Side-chain requirements of a minibinder against bacterial tRNA-specific adenosine deaminase

A helical surface that mixes nonpolar and charged side chains poses a double problem: a binder must cover the nonpolar groups without leaving the neighbouring charges deprived of both water and partners. The site studied here, on bacterial tRNA-specific adenosine deaminase, was of this kind. All structures and outcomes described below were computed, and none was measured in the laboratory.

The target sequence was: MISANQQRIDAGYMAQALELAKRAGESDEVPVGALVVLSGQVLGVGYNRCIIDHDPCGHAEVLALQAAAKKLQSSRLDGATLYVTLEPCLMCCGALLQARVARLVFGAREPRTGGVVSIHEALRLHGVDHHIAVTEGVAADEAALMMQLFFQRRR

The starting design, a helical minibinder of 90 residues, was: HREREELEEEMRELFEMARIVVEERGEEDIEPKVVALLFVIMLSSNEELVREFLRRLRDFLERLEAGDVDDPEEELREIRADFREAVRRQ

Here is the predicted structure of the unmutated complex.
Amino acid sequence: MISANQQRIDAGYMAQALELAKRAGESDEVPVGALVVLSGQVLGVGYNRCIIDHDPCGHAEVLALQAAAKKLQSSRLDGATLYVTLEPCLMCCGALLQARVARLVFGAREPRTGGVVSIHEALRLHGVDHHIAVTEGVAADEAALMMQLFFQRRR
Amino acid sequence: HREREELEEEMRELFEMARIVVEERGEEDIEPKVVALLFVIMLSSNEELVREFLRRLRDFLERLEAGDVDDPEEELREIRADFREAVRRQ
Repeated sequence: MISANQQRIDAGYMAQALELAKRAGESDEVPVGALVVLSGQVLGVGYNRCIIDHDPCGHAEVLALQAAAKKLQSSRLDGATLYVTLEPCLMCCGALLQARVARLVFGAREPRTGGVVSIHEALRLHGVDHHIAVTEGVAADEAALMMQLFFQRRR
Repeated sequence: HREREELEEEMRELFEMARIVVEERGEEDIEPKVVALLFVIMLSSNEELVREFLRRLRDFLERLEAGDVDDPEEELREIRADFREAVRRQ
């Protein structure tokens, strides 16, 4: 169980991730936002841009990791926490492992594609040599509502 | 779109109100939840619904600042549940 102080910190960063998710939704992208934090400093942010950038890998998590890596001038983000509004898919779990982040905090589960707890346990696959601590469910209801709002705008 | 800009400005006013409530009442756990709910509400394209729920959050924050809310967590959960239901109906 994480401390009450850490729970409050996590909630604050997840609210920032939800702002990024809102930006994605306003651009007709799936509303997912992410940020990378190290030592109390936000090093990189991202929101879903697959359609805008014509990039099948343009997920919030990947973009946040890339921005943080550029800021640190390093491909390794040792000690960093990634906050993301929606459970990472298999691709993003691989990106997290490659970047060697220490901790993942996510909001809502994604039952169709979620790679952490839903359809895979990708961070715990055989041969994985790096441990990422996981906290789930932070602002989960808000994250799920954003997804619902986005997909319910059907014609 | 002029109306959407006014709603965004009201959202920012509510952010400031939430910050003031934390400073005055020590409700540190409530602020990020209010902020998260504000971002969700503002993603709705139904401006009537957005106005309704911004008013509800303003009333909640004003009463919270005044010390007139018995269970802030429960009331915030109710506002969120009502918003979820309203979204389901559209």

Each candidate was made by mutating the baseline, meaning the best binder so far, and was compared with it.

The first candidate combined F39L and R84L. On binder helix 2, F39 lay against target L18, E19 and K22, while R84 on helix 4 rested on target L145. By the model's reckoning, this was a far weaker binder than the baseline. It could not be placed reliably on the target, so no contacts explained the loss, and neither mutation could be blamed alone.

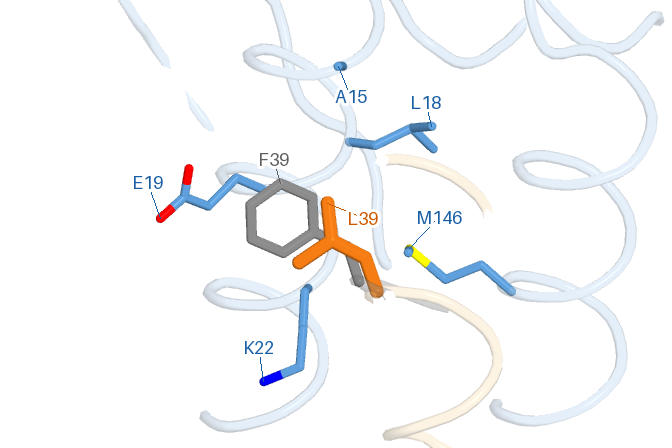
F39L is shown near target A15, L18, E19, K22 and M146, with the old side chain in gray, the new in orange and target residues in blue. Each close-up shows one of several predicted models, with close polar atoms joined by dashes; only those that persist from model to model count as bonds in the text.

The next candidate paired V35H on helix 2 with R80K on helix 4. Binder V35 touched target A15, and binder R80 formed salt bridges with target D141 and E142 while leaning on L145. With both in place, the target was predicted to be engaged better, and the pair entered the baseline. Binder H35 only grazed target A15, K80 kept both bridges but left target L145, and binder L43 lost contact with target K22. These changes did not account for the gain.

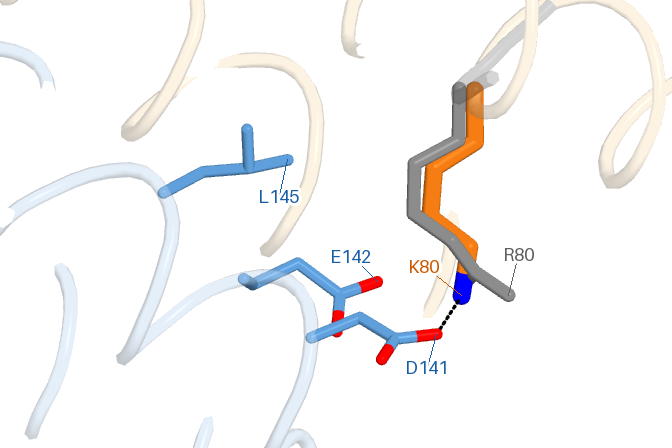
R80K is shown with target D141, E142 and L145.

A36S added a hydroxyl to a helix 2 alanine that sat against target E142. In the prediction, the binder held the target far less firmly. No dependable bound arrangement emerged, possibly because this interface, as then packed, could not satisfy a polar group there.

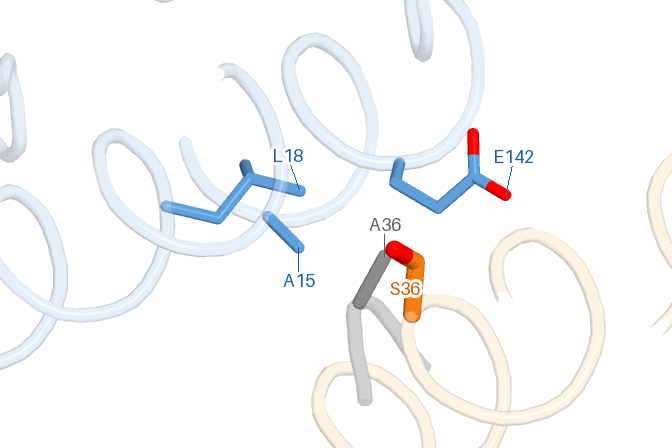
A36S is shown with target A15, L18 and E142.

P32Y replaced a proline early in helix 2 that contacted target A11. The candidate was expected to bind less tightly. The tyrosine reached target A11 and G12, and binder D29 and S45 gained contacts with target R8 and R153 respectively, but the salt bridge from binder E28 to target R8 was lost. The large ring may have shifted the binder into a poorer fit despite the added contacts.

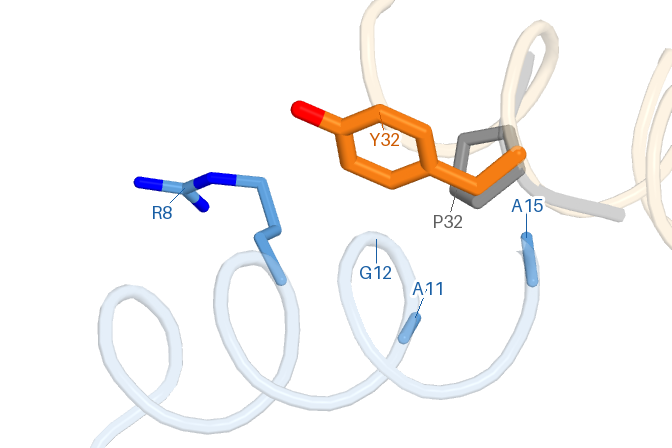
P32Y is shown with target R8, A11, G12 and A15.

K80I and F83L were made together on helix 4, where K80 bridged to target D141 and E142 and F83 lay on target L149. Bearing both, the binder bound with about unchanged predicted strength, and the baseline was retained. I80 still touched target D141 and L83 moved onto target L145, while the salt bridges at position 80 disappeared, as did that between binder E8 and target K22. These charge pairs thus seemed dispensable, unless the new packing compensated for them.

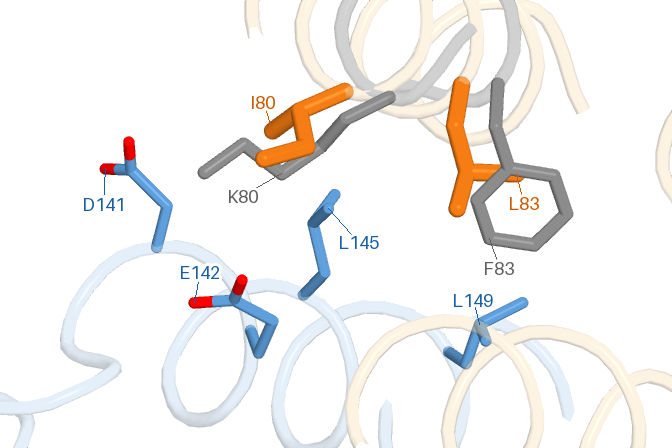
K80I and F83L are shown with target D141, E142, L145 and L149.

Another candidate joined P32A, at the proline touching target A11, with K80R, at the lysine paired with target D141 and E142. It lost a great deal of computed affinity and had no trustworthy placement. Since arginine at position 80 had been compatible with the starting complex, suspicion fell on removing the proline, whose ring may help shape the start of helix 2. That mutation was not tested alone, however.

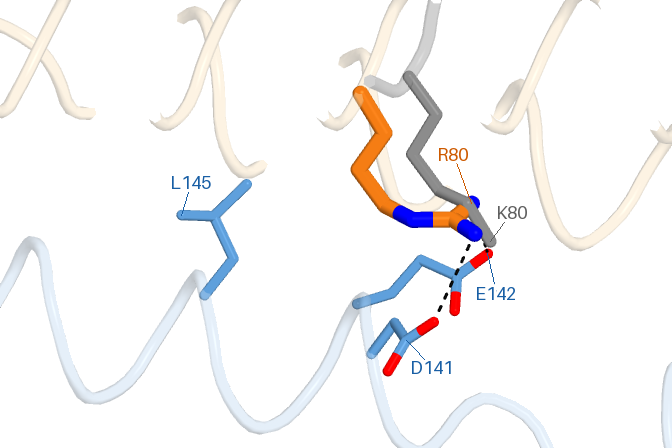
K80R is shown with target D141, E142 and L145.

E28L removed the charge from a binder loop residue that formed a salt bridge with target R8. The model rated this variant a stronger binder, and it became the baseline. The leucine made only glancing contact with the arginine, which left the gain largely unexplained. An exposed salt bridge often barely repays the cost of stripping water from its charges, and that may have applied here.

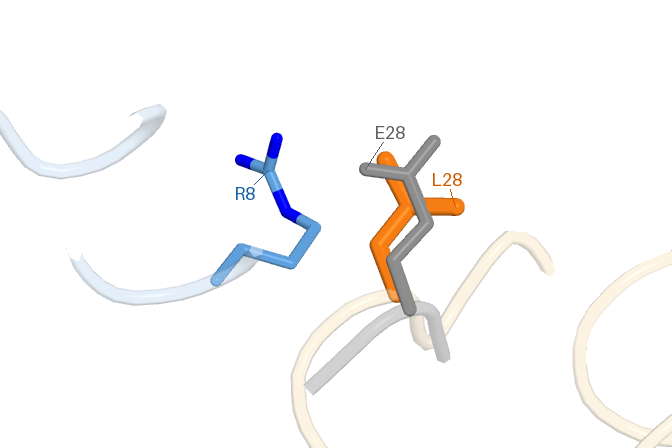
E28L is shown with target R8.

R88K exchanged one basic residue for another on helix 4, where the arginine just brushed target Q148. The modelled target was engaged about as well as before, and the mutation was not kept. Lysine made the same marginal contact, consistent with a position at the rim of the interface.

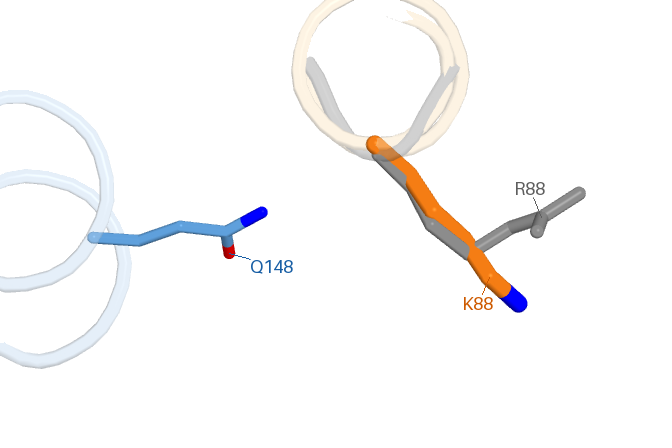
R88K is shown with target Q148.

A36S was then made in the baseline carrying L28, where the alanine still rested on target E142. The binder was predicted to hold the target much less firmly. Once more it could not be positioned with confidence, suggesting that the loop mutation had done nothing to accommodate serine.

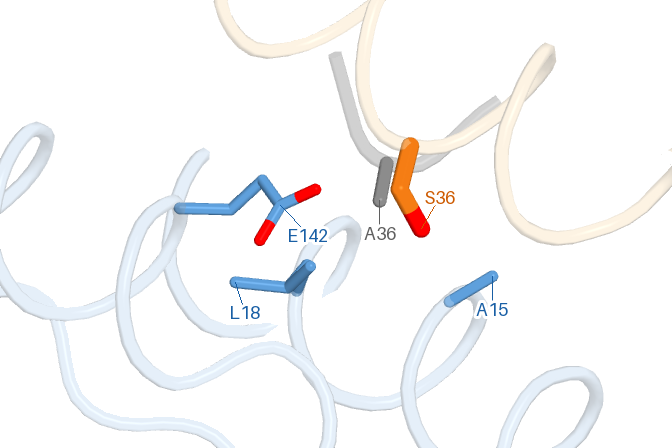
A36S is shown beside target A15, L18 and E142.

H1S and L43A came next. The binder's N-terminal H1 had no lasting contact with the target, whereas L43, at the end of helix 2, pressed against target G25, P31 and M146. This candidate was expected to bind more tightly, and both mutations were carried forward. S1 remained free of steady contacts, while A43 still touched target M146 and formed a backbone hydrogen bond with target R153. Binder Q90 gained a hydrogen bond to target Q152, and binder F39 traded target K22 for A15. The smaller residue at 43 plausibly let the helix settle differently, although its effect was not separated from that of H1S.

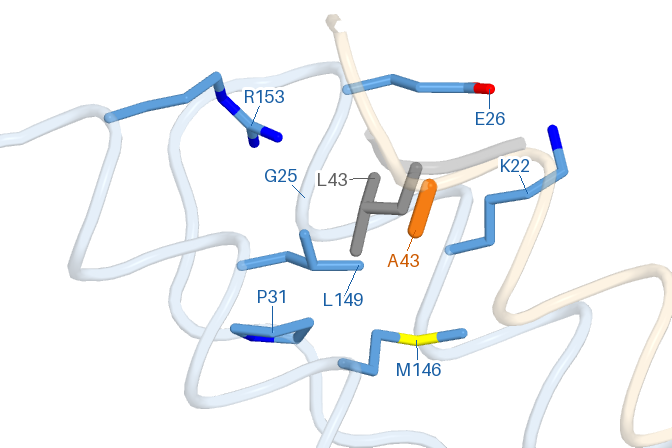
L43A is shown with target residues including G25, P31, M146 and R153.

R12N, at a helix 1 position without steady target contact, was combined with F39Y, at the ring now lying on target A15, L18 and E19. Bearing these mutations, the binder was computed to bind far less strongly, and its position on the target was uncertain. Burial of the tyrosine hydroxyl was one possible cause, and the poor helix-forming tendency of asparagine another.

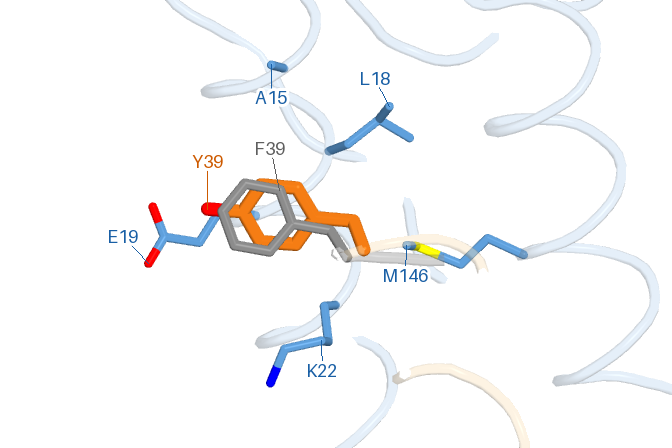
F39Y is shown with the variant laid onto the earlier design's pose, among target A15, L18, E19, K22 and M146.

F39V put a small branched side chain in place of the same ring over target A15, L18 and E19. The variant roughly kept its predicted affinity and was not adopted. Valine contacted target L18, E19 and K22, and binder H35 now lay against target A15 and hydrogen bonded to E19, although the bond from binder A43 to target R153 was lost. An aromatic ring was apparently unnecessary, perhaps because the histidine took over part of its surface.

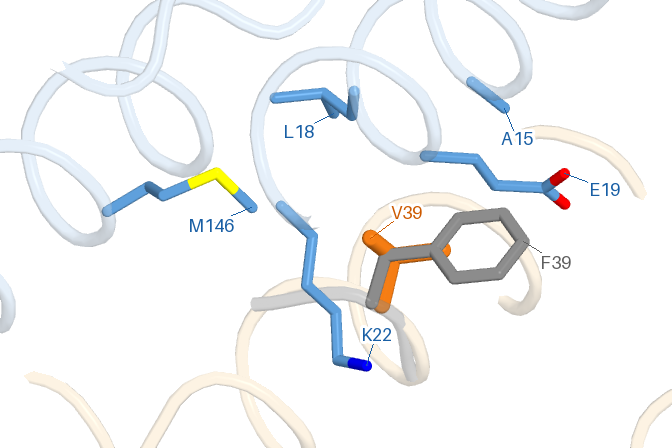
F39V is shown with target A15, L18, E19, K22 and M146.

R19P altered a helix 1 residue that made no persistent contact with the target. By the model's estimate, the result was a far weaker binder. The proline was likewise out of contact, yet binder E8 lost its salt bridge to target K22, binder F39 moved from target A15 to K22, and binder D29 and P32 gained contacts with target R8 and G12 respectively. Proline within a helix interrupts backbone hydrogen bonding, so the damage probably reached the interface through the fold.

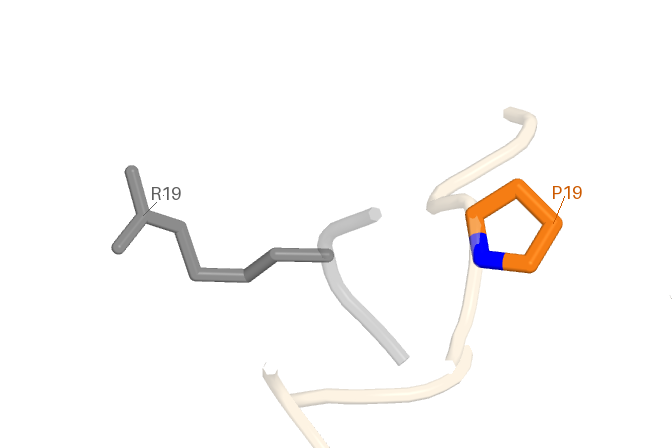
R19P is shown with the old binder laid onto the new pose and no target residue near enough to be drawn.

A36Y introduced an aromatic side chain where the helix 2 alanine met target E142. With it in place, predicted engagement was far worse than for the baseline. No reliable complex was obtained, and the simplest inference was that tyrosine did not fit a space occupied by a methyl group.

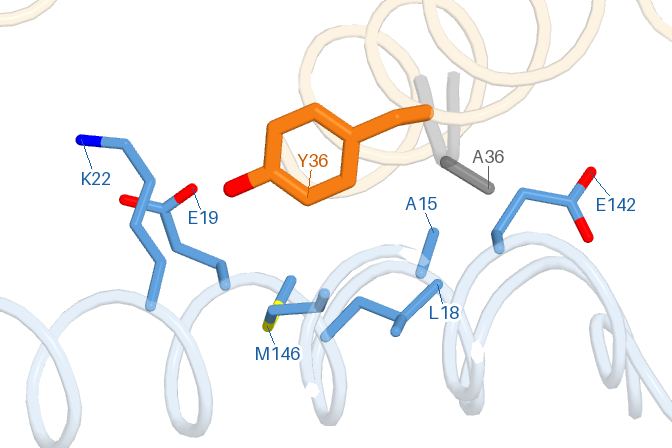
A36Y is shown with target residues including A15, L18, E142 and M146.

D29H and V87Y were made together. Binder D29, in a loop, skimmed target R8, while V87 on helix 4 lay against target L145, Q148 and L149 and shared a backbone hydrogen bond with Q152. The modelled binder held the target less firmly. H29 remained marginal, and Y87 touched target Q148, L149 and Q152 but lost L145 and the hydrogen bond. Binder V40, S44 and Q90 also lost their respective interactions with target M146, L149 and Q152. The tyrosine may have wedged the surfaces apart, though a contribution from D29H could not be excluded.

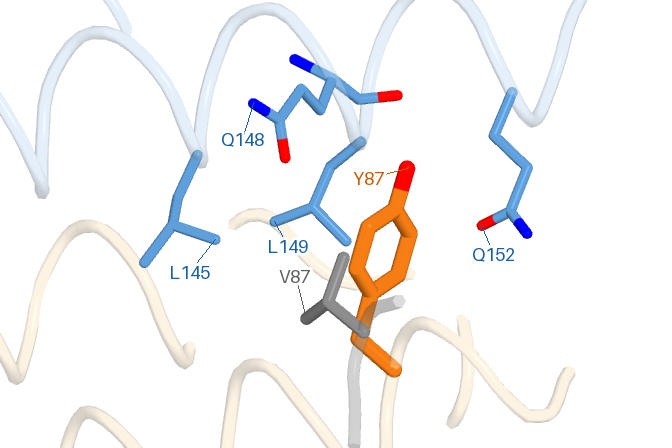
V87Y is shown with target L145, Q148, L149 and Q152.

A36S was also made in the baseline containing S1 and A43, with the alanine again against target E142. This candidate was expected to bind about as tightly, and the baseline stood. Serine preserved the contact with target E142. Only H1S and L43A distinguished this background from the previous test of serine, so resettling of helix 2 may have made room for the hydroxyl.

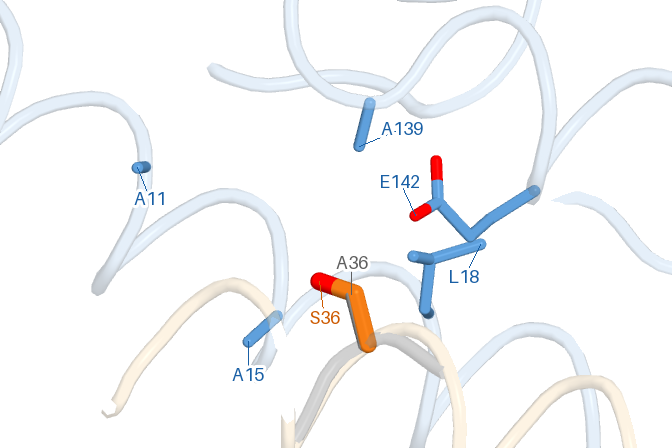
A36S is shown with target A11, A15, L18, A139 and E142.

The best design overall carried H1S, E28L, V35H, L43A and R80K. It was predicted to bind far better than the starting design, through a confidently modelled interface.

Its sequence was: SREREELEEEMRELFEMARIVVEERGELDIEPKVHALLFVIMASSNEELVREFLRRLRDFLERLEAGDVDDPEEELREIKADFREAVRRQ

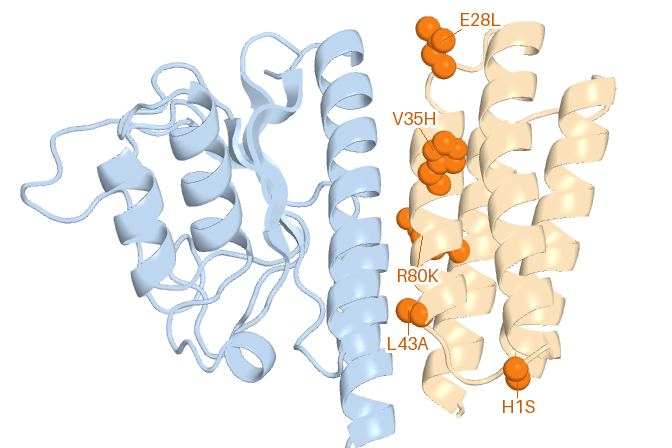
The whole final complex is shown with the target in pale blue, the binder in pale orange and the side chains that differ from the start as orange spheres.

Taken together, the predictions favored a largely nonpolar face built from binder helices 2 and 4. On helix 2, P32 met target A11, A36 met target E142, F39 covered target A15, L18 and E19, and V40 reached target E142, L145 and M146. The preferred residues were proline at 32, a small side chain at 36 (most dependably alanine), phenylalanine or valine at 39, and probably alanine rather than leucine at 43. On helix 4, F83 and V87 covered target L145 and L149, with leucine at 83 tolerated alongside K80I and a compact side chain apparently preferred at 87.

Around this face, binder E8, K80 and R84 paired with target charges, but salt bridges were an unreliable guide to predicted affinity, and leucine was favored over glutamate at binder position 28, beside target R8. The predictions argued against proline within helix 1 and against tyrosine at 32 or 36. They also cast doubt on tyrosine at 39 or 87 and leucine at 39 or 84, although those were seen only in paired mutations.